Mutating an antibody Fv against a Kribbella acetyltransferase

The target was a putative GNAT family acetyltransferase from Kribbella, possibly a single domain of the full protein. The site in question spanned several strands, neighbouring loops and a helix near the C-terminus.

Target sequence: MSSEGQAAAAEDLIDNTGQGRFELCRDGELVGWLYYTHLRPNRYALQHTEVESSHQHQGVAGAMVRRVLDEIRSREGTITAICPFVVDYLSRTTTYADLIDGRHPGYSNRAAAESAARAKAGG

Starting Fv: VH: QVQLVQSGAEVKETGESLNISCKVSGNSFTFHGISWVRQMPGNGLEWMGRIAPYYSDINYRPSFQGHVTISADKSTSTAYLQWRSLKASDTAMYYCARSNGFFFDGIIYYSALQIWGQGTMVTVSS VL: EIVMTQSPLTLPVTPGAPASISCRSSQSLLDYFDNNLLDWYLQKPGQSPQLLIYLASSRYSGVPDRFSGSGSGTDFTLKISRVEAEDVGVYYCMQSLRGVDFGQGTRLEIK

Predicted complex (target, then binder):
Amino acid sequence: MSSEGQAAAAEDLIDNTGQGRFELCRDGELVGWLYYTHLRPNRYALQHTEVESSHQHQGVAGAMVRRVLDEIRSREGTITAICPFVVDYLSRTTTYADLIDGRHPGYSNRAAAESAARAKAGG
Amino acid sequence: QVQLVQSGAEVKETGESLNISCKVSGNSFTFHGISWVRQMPGNGLEWMGRIAPYYSDINYRPSFQGHVTISADKSTSTAYLQWRSLKASDTAMYYCARSNGFFFDGIIYYSALQIWGQGTMVTVSS
Amino acid sequence: EIVMTQSPLTLPVTPGAPASISCRSSQSLLDYFDNNLLDWYLQKPGQSPQLLIYLASSRYSGVPDRFSGSGSGTDFTLKISRVEAEDVGVYYCMQSLRGVDFGQGTRLEIK
């Protein structure tokens, strides 16, 4: 049972399969989303994380990534880490090491993921 | 429930300009690509090109480069296919279709064309 | 461009019988993620194309399980285990590894 502040029961994770993204909602308001693509059944390429501008710097991205990783574990899935934030999150804990796809893990460090992300923006 | 809604049928003469549209309803442009596909009367499907506004990526089949322009307006979630000067051989059905896309290690990967518009019939008389 | 060759181009089938359509690409369609970027579409008479199979073998949402895809690299097959009247139309394979190319289509007809 979560003992987080006063709003723990108002947080929902929704899998928007039509958009290819997980959505984090607080009190019915969309506060963050994490884009993914299925590379194979139960293999998730986690490509990009966004947080609604008025909710930035409030721990939304970290909470969302945790919820997404828990959900993928419950589906017995694996991940390919593309998003710099996800790569960084995974570098700070061993809790989800078992979810990283053995054949296609994605980026192994934040700098590599960020360099690739900047290259995409340039062109 | 994402839908692609195309502008209505067009009857034109050679040399005229034309702009047809494909509006994405239900959701905004994000990591998606919008392709234009031509089907000439009695013929198969032919990919013309794709735009992915988030990635600043536009690709044309070489045979269409210079003849048509593909563009988009993010604020209205609308993609466009434009001719400056129509030819009789432009008589065809034109579909727009949406794919997902993601960027990894210098490459944008596009998925299957999951959602299709209803088509826009263009008839060009000489 | 990748040349996509379908066979047969016309496929008459007795109702209830199986059907098989072949698609061959001029280059391997295998990407970095070990996915074959080969999709199958059906265009029913008077309708827009609809996605049936993606990544060579995955059925799209709502597609009946009598449709299946297989193959890898350059050789791909779409199978219909029991053809129904509603399956009439033109079937296209499509590659999306380098640009996009469609096969020339296979017209499935009921005898």
């Amino acid at each position: 049972m979560s003992s987080e502040g006063q709003a723990a029961a108002a947080e929902d994770l929704i899998d928007n399969t039509g958009q290819g993204r997980f959505e984090l909602c607080r009190d019915g308001e969309l506060v963050g989303w994490l884009y993914y693509t299925h590379l194979r059944p139960n293999r998730y390429a986690l490509q990009h994380t966004e947080v609604e501008s008025s909710h930035q710097h409030q721990g939304v991205a970290g909470a969302m990534v945790r919820r997404v990783l828990d959900e993928i574990r419950s589906r017995e899935g694996t991940i390919t880490a593309i998003c710099p934030f996800v790569v960084d999150y995974l570098s700070r804990t061993t809790t989800y090491a078992d979810l990283i796809d053995g054949r296609h893990p994605g980026y192994s460090n934040r700098a590599a993921a960020e360099s690739a992300a900047r290259a995409k923006a340039g062109g | 429930q994402v839908q692609l809604v195309q502008s209505g049928a067009e009857v034109k003469e050679t040399g005229e300009s034309l702009n047809i549209s494909c509006k994405v309803s239900g959701n905004s442009f994000t990591f998606h690509g919008i392709s234009w596909v031509r089907q000439m009367p009695g013929n198969g499907l032919e990919w013309m090109g794709r735009i992915a506004p988030y990635y600043s990526d536009i690709n044309y089949r070489p045979s269409f480069q210079g003849h048509v322009t593909i563009s988009a307006d993010k604020s209205t979630s609308t993609a466009y296919l434009q001719w400056r000067s129509l030819k009789a051989s432009d008589t065809a059905m034109y579909y727009c279709a949406r794919s997902n896309g993601f960027f990894f290690d210098g490459i944008i990967y596009y998925s299957a064309l999951q959602i299709w518009g209803q088509g826009t019939m263009v008839t060009v008389s000489s | 461009e990748i040349v996509m060759t379908q066979s047969p181009l016309t496929l008459p089938v007795t109702p209830g019988a199986p059907a098989s359509i072949s698609c061959r690409s001029s280059q391997s369609l295998l990407d970095y993620f070990d996915n074959n970027l080969l999709d199958w579409y059906l265009q029913k008479p008077g309708q827009s194309p609809q996605l049936l199979i993606y990544l060579a073998s995955s059925r799209y949402s709502g597609v009946p399980d009598r449709f299946s895809g297989s193959g890898s690299g350059t050789d791909f097959t779409l199978k219909i285990s029991r053809v129904e009247a509603e399956d009439v139309g033109v079937y296209y394979c499509m590659q999306s590894l380098r640009g996009v190319d469609f096969g020339q289509g296979t017209r499935l007809e009921i005898k």

All structures and binding changes described here were computed, not measured. H: and L: mark the antibody's heavy and light chains, each numbered sequentially, and residues without a prefix belong to the target. Each step mutated the incumbent, the best design so far. The starting Fv could not be placed confidently on the target.

The first step modelled H:p.Asp105Ile in CDR-H3, and it appeared to impair binding. A carboxylate gave way to a branched hydrocarbon, but neither version had a reliable pose, so no contact could account for the loss.

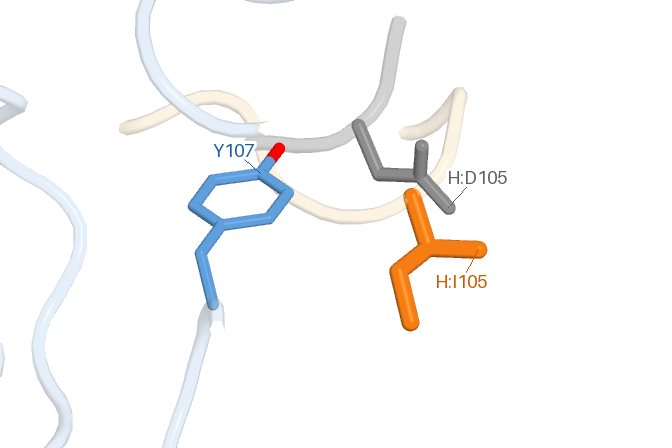
H:p.Asp105Ile near the target's Tyr107, with the old side chain gray, the new one orange and the target blue. These views use one predicted model apiece and draw its polar contacts as dashes; a bond that most other predictions lack is treated as absent in the text.

With H:p.Arg98Leu and H:p.Phe102Gly in CDR-H3 and L:p.Asn35Asp in CDR-L1, predicted affinity fell below the incumbent's. The heavy loop lost a positive charge and an aromatic ring, and the light loop gained an acid. The pose remained uncertain, leaving the cause open.

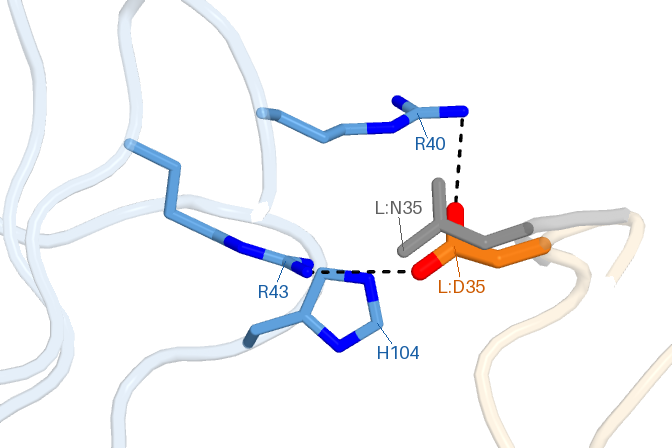
L:p.Asn35Asp near the target's Arg40, Arg43 and His104, with the old binder laid onto the new pose.

For the variant combining H:p.Tyr54Arg in CDR-H2, H:p.Phe103Ser in CDR-H3 and L:p.Phe33Tyr in CDR-L1, estimated affinity was lower than the incumbent's. All three mutations made aromatic positions more polar, but again there were no dependable contacts to interpret.

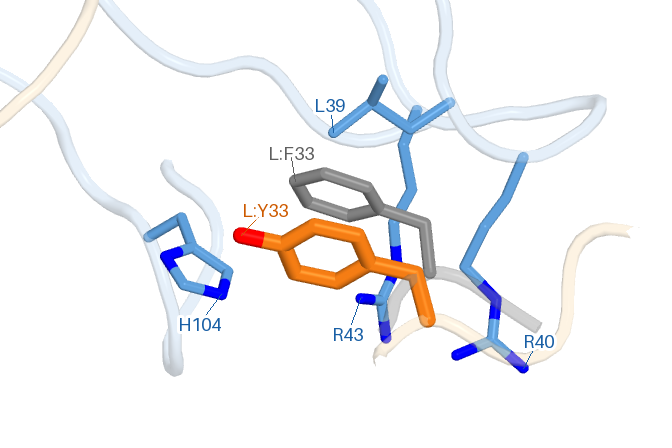
L:p.Phe33Tyr near the target's Leu39, Arg40, Arg43 and His104, with the old binder laid onto the new pose.

Next came L:p.Leu55Val in CDR-L2, which appeared to enhance binding greatly and became the incumbent. The Fv now had a credible pose, although the valine only grazed Leu39. So light a contact hardly explained the gain; perhaps the shorter side chain let the surrounding loops settle against the target.

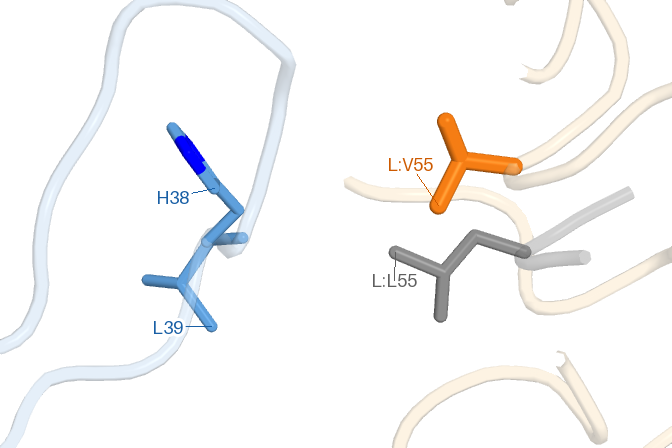
L:p.Leu55Val beside the target's His38 and Leu39.

After L:p.Phe33Tyr and L:p.Asp34Thr in CDR-L1 and L:p.Ser58Leu in CDR-L2, predicted affinity dropped sharply and the pose became unreliable. In the incumbent, L:Phe33 lay against Leu39 and His104, with a backbone hydrogen bond to Arg43. L:Asp34 formed a salt bridge with Arg103, a hydrogen bond to His104 and a backbone bond to Arg40, while L:Ser58 rested on Pro41. Threonine cannot supply that salt bridge, making it a plausible culprit, but the added bulk at the other positions could also have mattered.

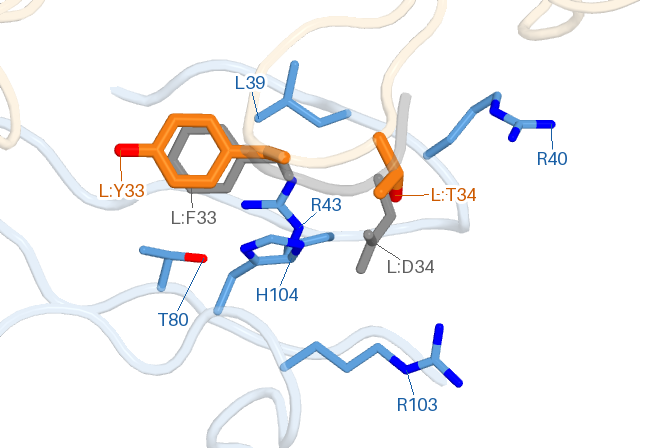
L:p.Phe33Tyr and L:p.Asp34Thr among the target's Leu39, Arg40, Arg43, Thr80, Arg103 and His104.

The pair H:p.Ser28Asp in CDR-H1 and H:p.Asn100His in CDR-H3 gave a higher estimated affinity, and both were carried forward. The serine had merely brushed Gln19, whose amide is a good partner for a carboxylate; the aspartate hydrogen-bonded to it through both side chain and backbone. The asparagine had just reached Thr37, whereas the larger histidine also skimmed Thr17 through Gly20 and Tyr36. Either mutation could have supplied the gain.

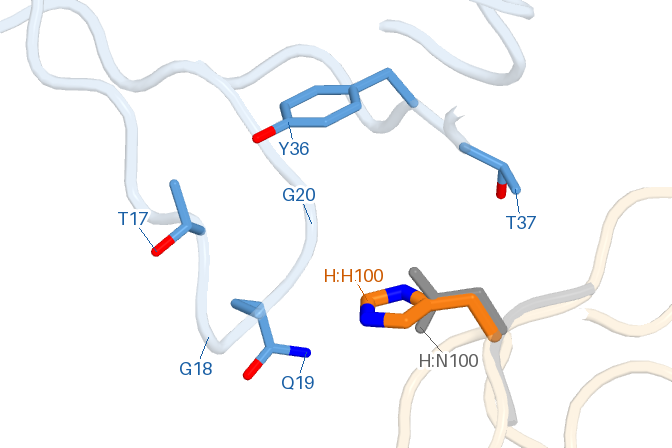
H:p.Asn100His beside the target's Thr17, Gly18, Gln19, Gly20, Tyr36 and Thr37.

Modelled alone, H:p.Arg98Thr in CDR-H3 appeared to weaken binding. The arginine had hydrogen-bonded to the backbone of Gly18, while threonine made no lasting contact. H:His100 picked up a bond to that backbone, but H:His32 lost its bond to the backbone of Gln19. Arginine's reach probably helped secure this target loop.

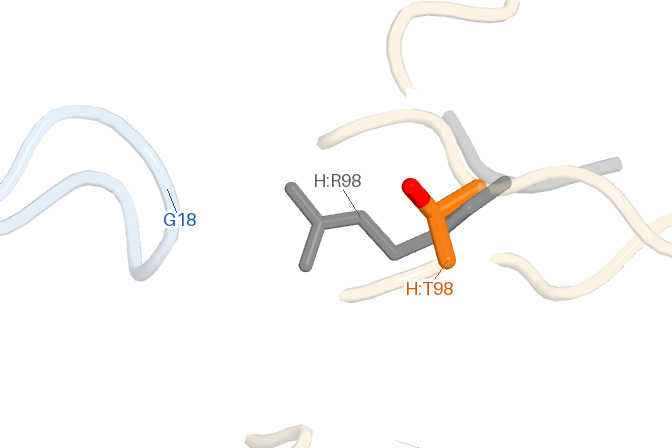
H:p.Arg98Thr near the target's Gly18.

When H:p.Phe103Leu was combined with the reversions H:p.His100Asn and L:p.Val55Leu, predicted affinity was much diminished. H:Phe103 had packed against Lys120 in the helix, but leucine only brushed Ile82, Ala116 and Ala117. H:Tyr55 also lost its backbone bond to Lys120, and H:Asn100 again reached only Thr37. The restored L:Leu55 pressed on Arg40, L:Ser58 left Pro41, and L:Tyr32 gained a backbone bond to His104. A looser hold on the helix may have contributed, though the three mutations could not be separated.

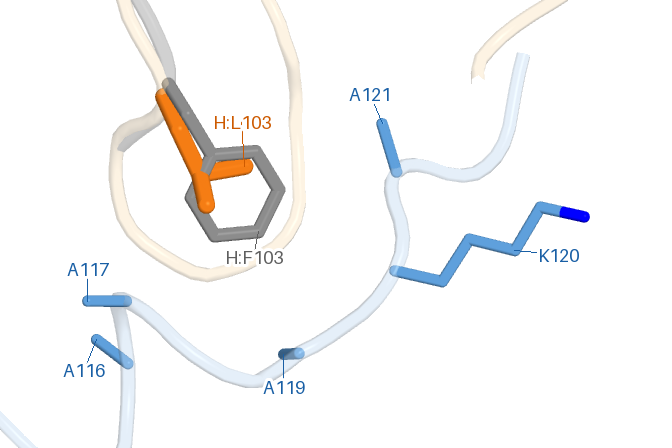
H:p.Phe103Leu beside the target's Ala116, Ala117, Ala119, Lys120 and Ala121.

The variant with L:p.Tyr54Asn, in the framework next to CDR-L2, had a lower estimated affinity than the incumbent. The tyrosine had lightly touched Arg40 and Pro41, and asparagine kept neither contact. New hydrogen bonds from H:Asn27 to Gln19 and from the L:Tyr32 backbone to His104 did not compensate, suggesting that even a lightly engaged ring helped support this edge of the interface.

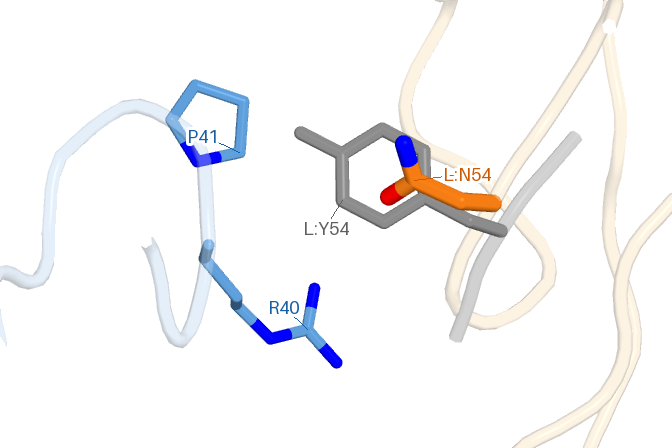
L:p.Tyr54Asn near the target's Arg40 and Pro41.

The following step modelled H:p.His100Asn with L:p.Phe33Met, and binding appeared severely impaired. No trustworthy pose remained. The histidine's broad, light contact was given up, and a flexible chain replaced the flat ring against Leu39 and His104. Earlier designs had held a pose with H:Asn100, which cast suspicion on the methionine without isolating it.

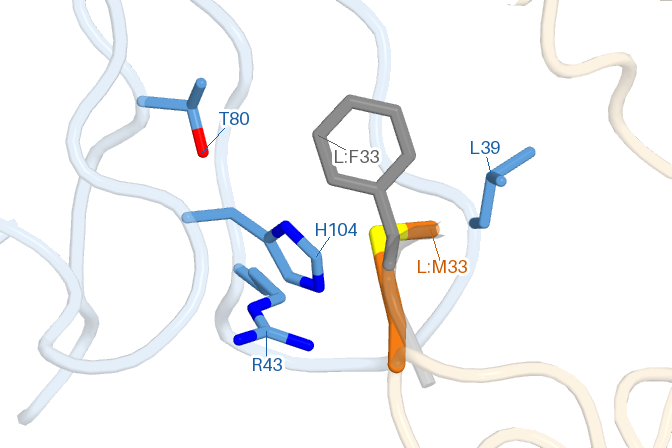
L:p.Phe33Met among the target's Leu39, Arg43, Thr80 and His104.

With H:p.Thr30Ile in CDR-H1, H:p.Phe104Trp in CDR-H3 and L:p.Tyr54Asn, predicted affinity fell steeply, and the Fv could no longer be placed with confidence. H:Thr30 had packed on Tyr35, and H:Phe104 on Ile82, Gly106 and Tyr107. The light-chain mutation alone had cost less, so the heavy-chain pair probably added to the damage, perhaps because the larger side chains crowded those surfaces.

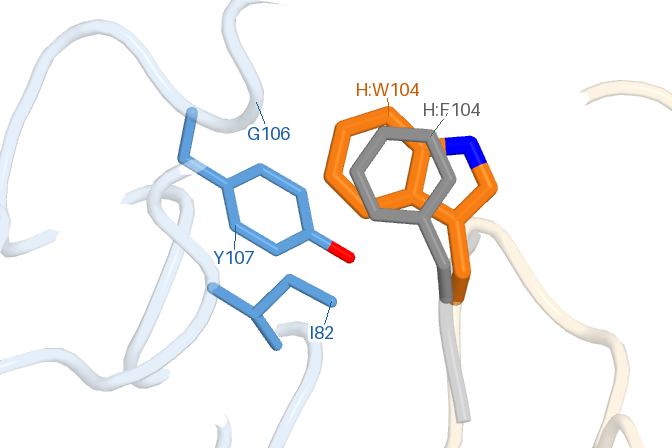
H:p.Phe104Trp beside the target's Ile82, Gly106 and Tyr107.

For H:p.Asn27Tyr in CDR-H1 together with H:p.Phe102Leu in CDR-H3, estimated affinity was far below the incumbent's, with no secure pose. H:Asn27 had lain against Gln19, and H:Phe102 had covered Thr37, Leu39, Ala45, Gln47 and Ile82. Leucine may have filled that broad, partly hydrophobic patch poorly, or tyrosine may have been too large beside Gln19.

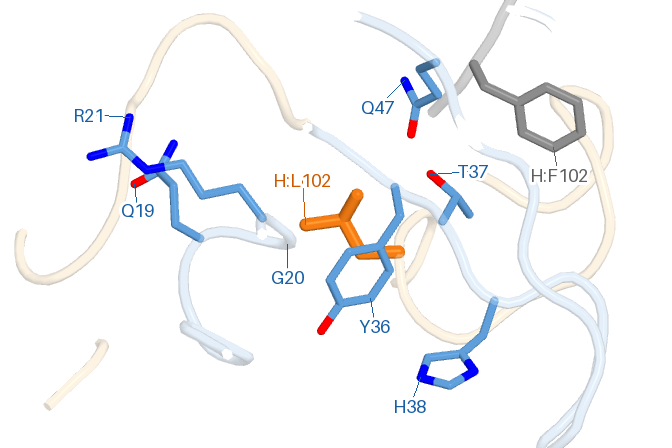
H:p.Phe102Leu with the target's Gln19, Gly20, Arg21, Tyr36, Thr37, His38 and Gln47, the variant laid onto the earlier design's pose.

The combination of H:p.Thr30Leu, H:p.Ile108Gln in CDR-H3 and L:p.Tyr32Asp in CDR-L1 appeared to impair binding heavily and left the pose unresolved. The original residues had met Tyr35, Lys120 and, lightly, His104, respectively. Lysine offers a long hydrocarbon stem, which isoleucine probably suited better than glutamine did, but the blame could not be assigned to one mutation.

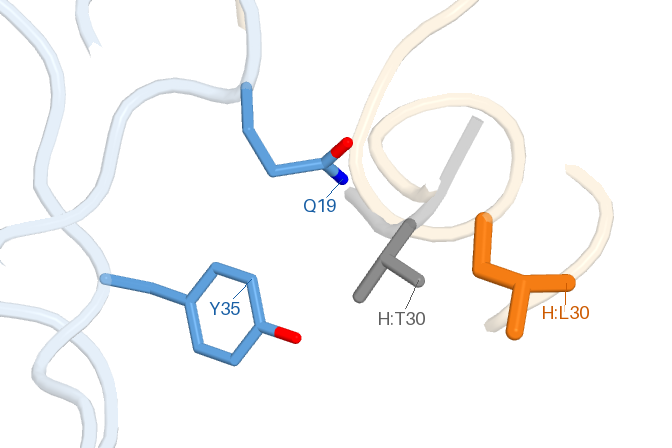
H:p.Thr30Leu near the target's Gln19 and Tyr35, the variant laid onto the earlier design's pose.

With H:p.Tyr54Ser in CDR-H2, H:p.Gly101Asn in CDR-H3 and L:p.Asn36Asp in CDR-L1, predicted affinity improved, and all three entered the incumbent. The first and third positions made no persistent target contact before or after. H:Asn101 kept the glycine's backbone bond to Gln47 and added one to Thr37, perhaps because the less flexible residue steadied the loop. H:Thr30 and L:Tyr32 gained backbone bonds to Gln19 and His104, respectively, and H:Phe31 came to pack on Gln47, while H:Tyr55 lost its backbone bond to Lys120. The credit belonged to the set as a whole.

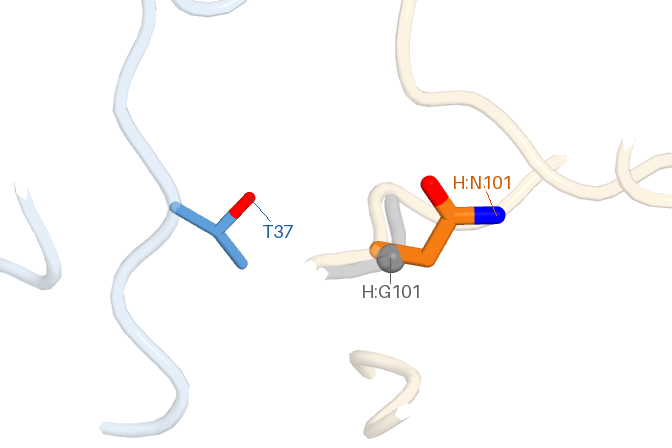
H:p.Gly101Asn beside the target's Thr37.

The H:p.Phe31Tyr variant in CDR-H1 had an estimated affinity close to the incumbent's and was not kept. Both rings packed on Tyr35, Gln47 and His48, so the hydroxyl seemed to be tolerated without adding anything.

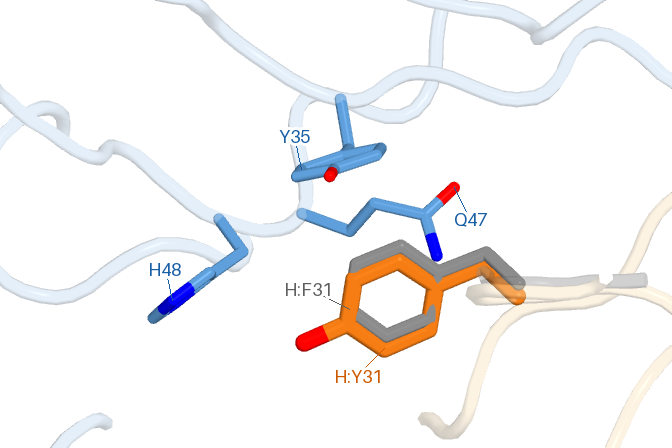
H:p.Phe31Tyr against the target's Tyr35, Gln47 and His48.

The best design therefore carried H:p.Ser28Asp, H:p.Tyr54Ser, H:p.Asn100His, H:p.Gly101Asn, L:p.Asn36Asp and L:p.Leu55Val. It had a confidently modelled interface and was predicted to bind far better than the starting Fv.

Final Fv: VH: QVQLVQSGAEVKETGESLNISCKVSGNDFTFHGISWVRQMPGNGLEWMGRIAPSYSDINYRPSFQGHVTISADKSTSTAYLQWRSLKASDTAMYYCARSHNFFFDGIIYYSALQIWGQGTMVTVSS VL: EIVMTQSPLTLPVTPGAPASISCRSSQSLLDYFDNDLLDWYLQKPGQSPQLLIYVASSRYSGVPDRFSGSGSGTDFTLKISRVEAEDVGVYYCMQSLRGVDFGQGTRLEIK

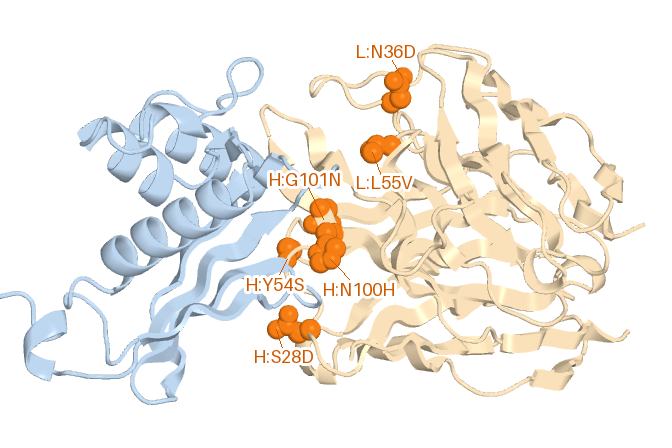
The final complex, with the target pale blue, the binder pale orange and the side chains that differ from the start as orange spheres.

Taken together, the predictions favored an aromatic CDR-H3, with H:Phe102 on the strand surface around Thr37, H:Phe104 against Ile82 and Tyr107, and H:Phe103 joining H:Ile108 on Lys120, which also formed a salt bridge with H:Asp57. Beside these, H:His100 and the backbone of H:Asn101 engaged Thr37. The loop bearing Gly18 and Gln19 called for polar partners, namely the long H:Arg98 along with H:Asp28 and H:His32. Near Tyr35, the models favored a small H:Thr30 and accepted either phenylalanine or tyrosine at H:31.

On the light chain, they favored compact L:Val55 and aromatic L:Tyr54 along Leu39 to Pro41, L:Phe33 against His104, and acidic L:Asp34 facing Arg103. They argued against shortening H:Arg98 or L:Tyr54 and against making H:Asp105 hydrophobic. Resizing the CDR-H3 phenylalanines, replacing L:Phe33 or L:Asp34, and enlarging H:Thr30 also looked risky, though that evidence came only from combined mutations.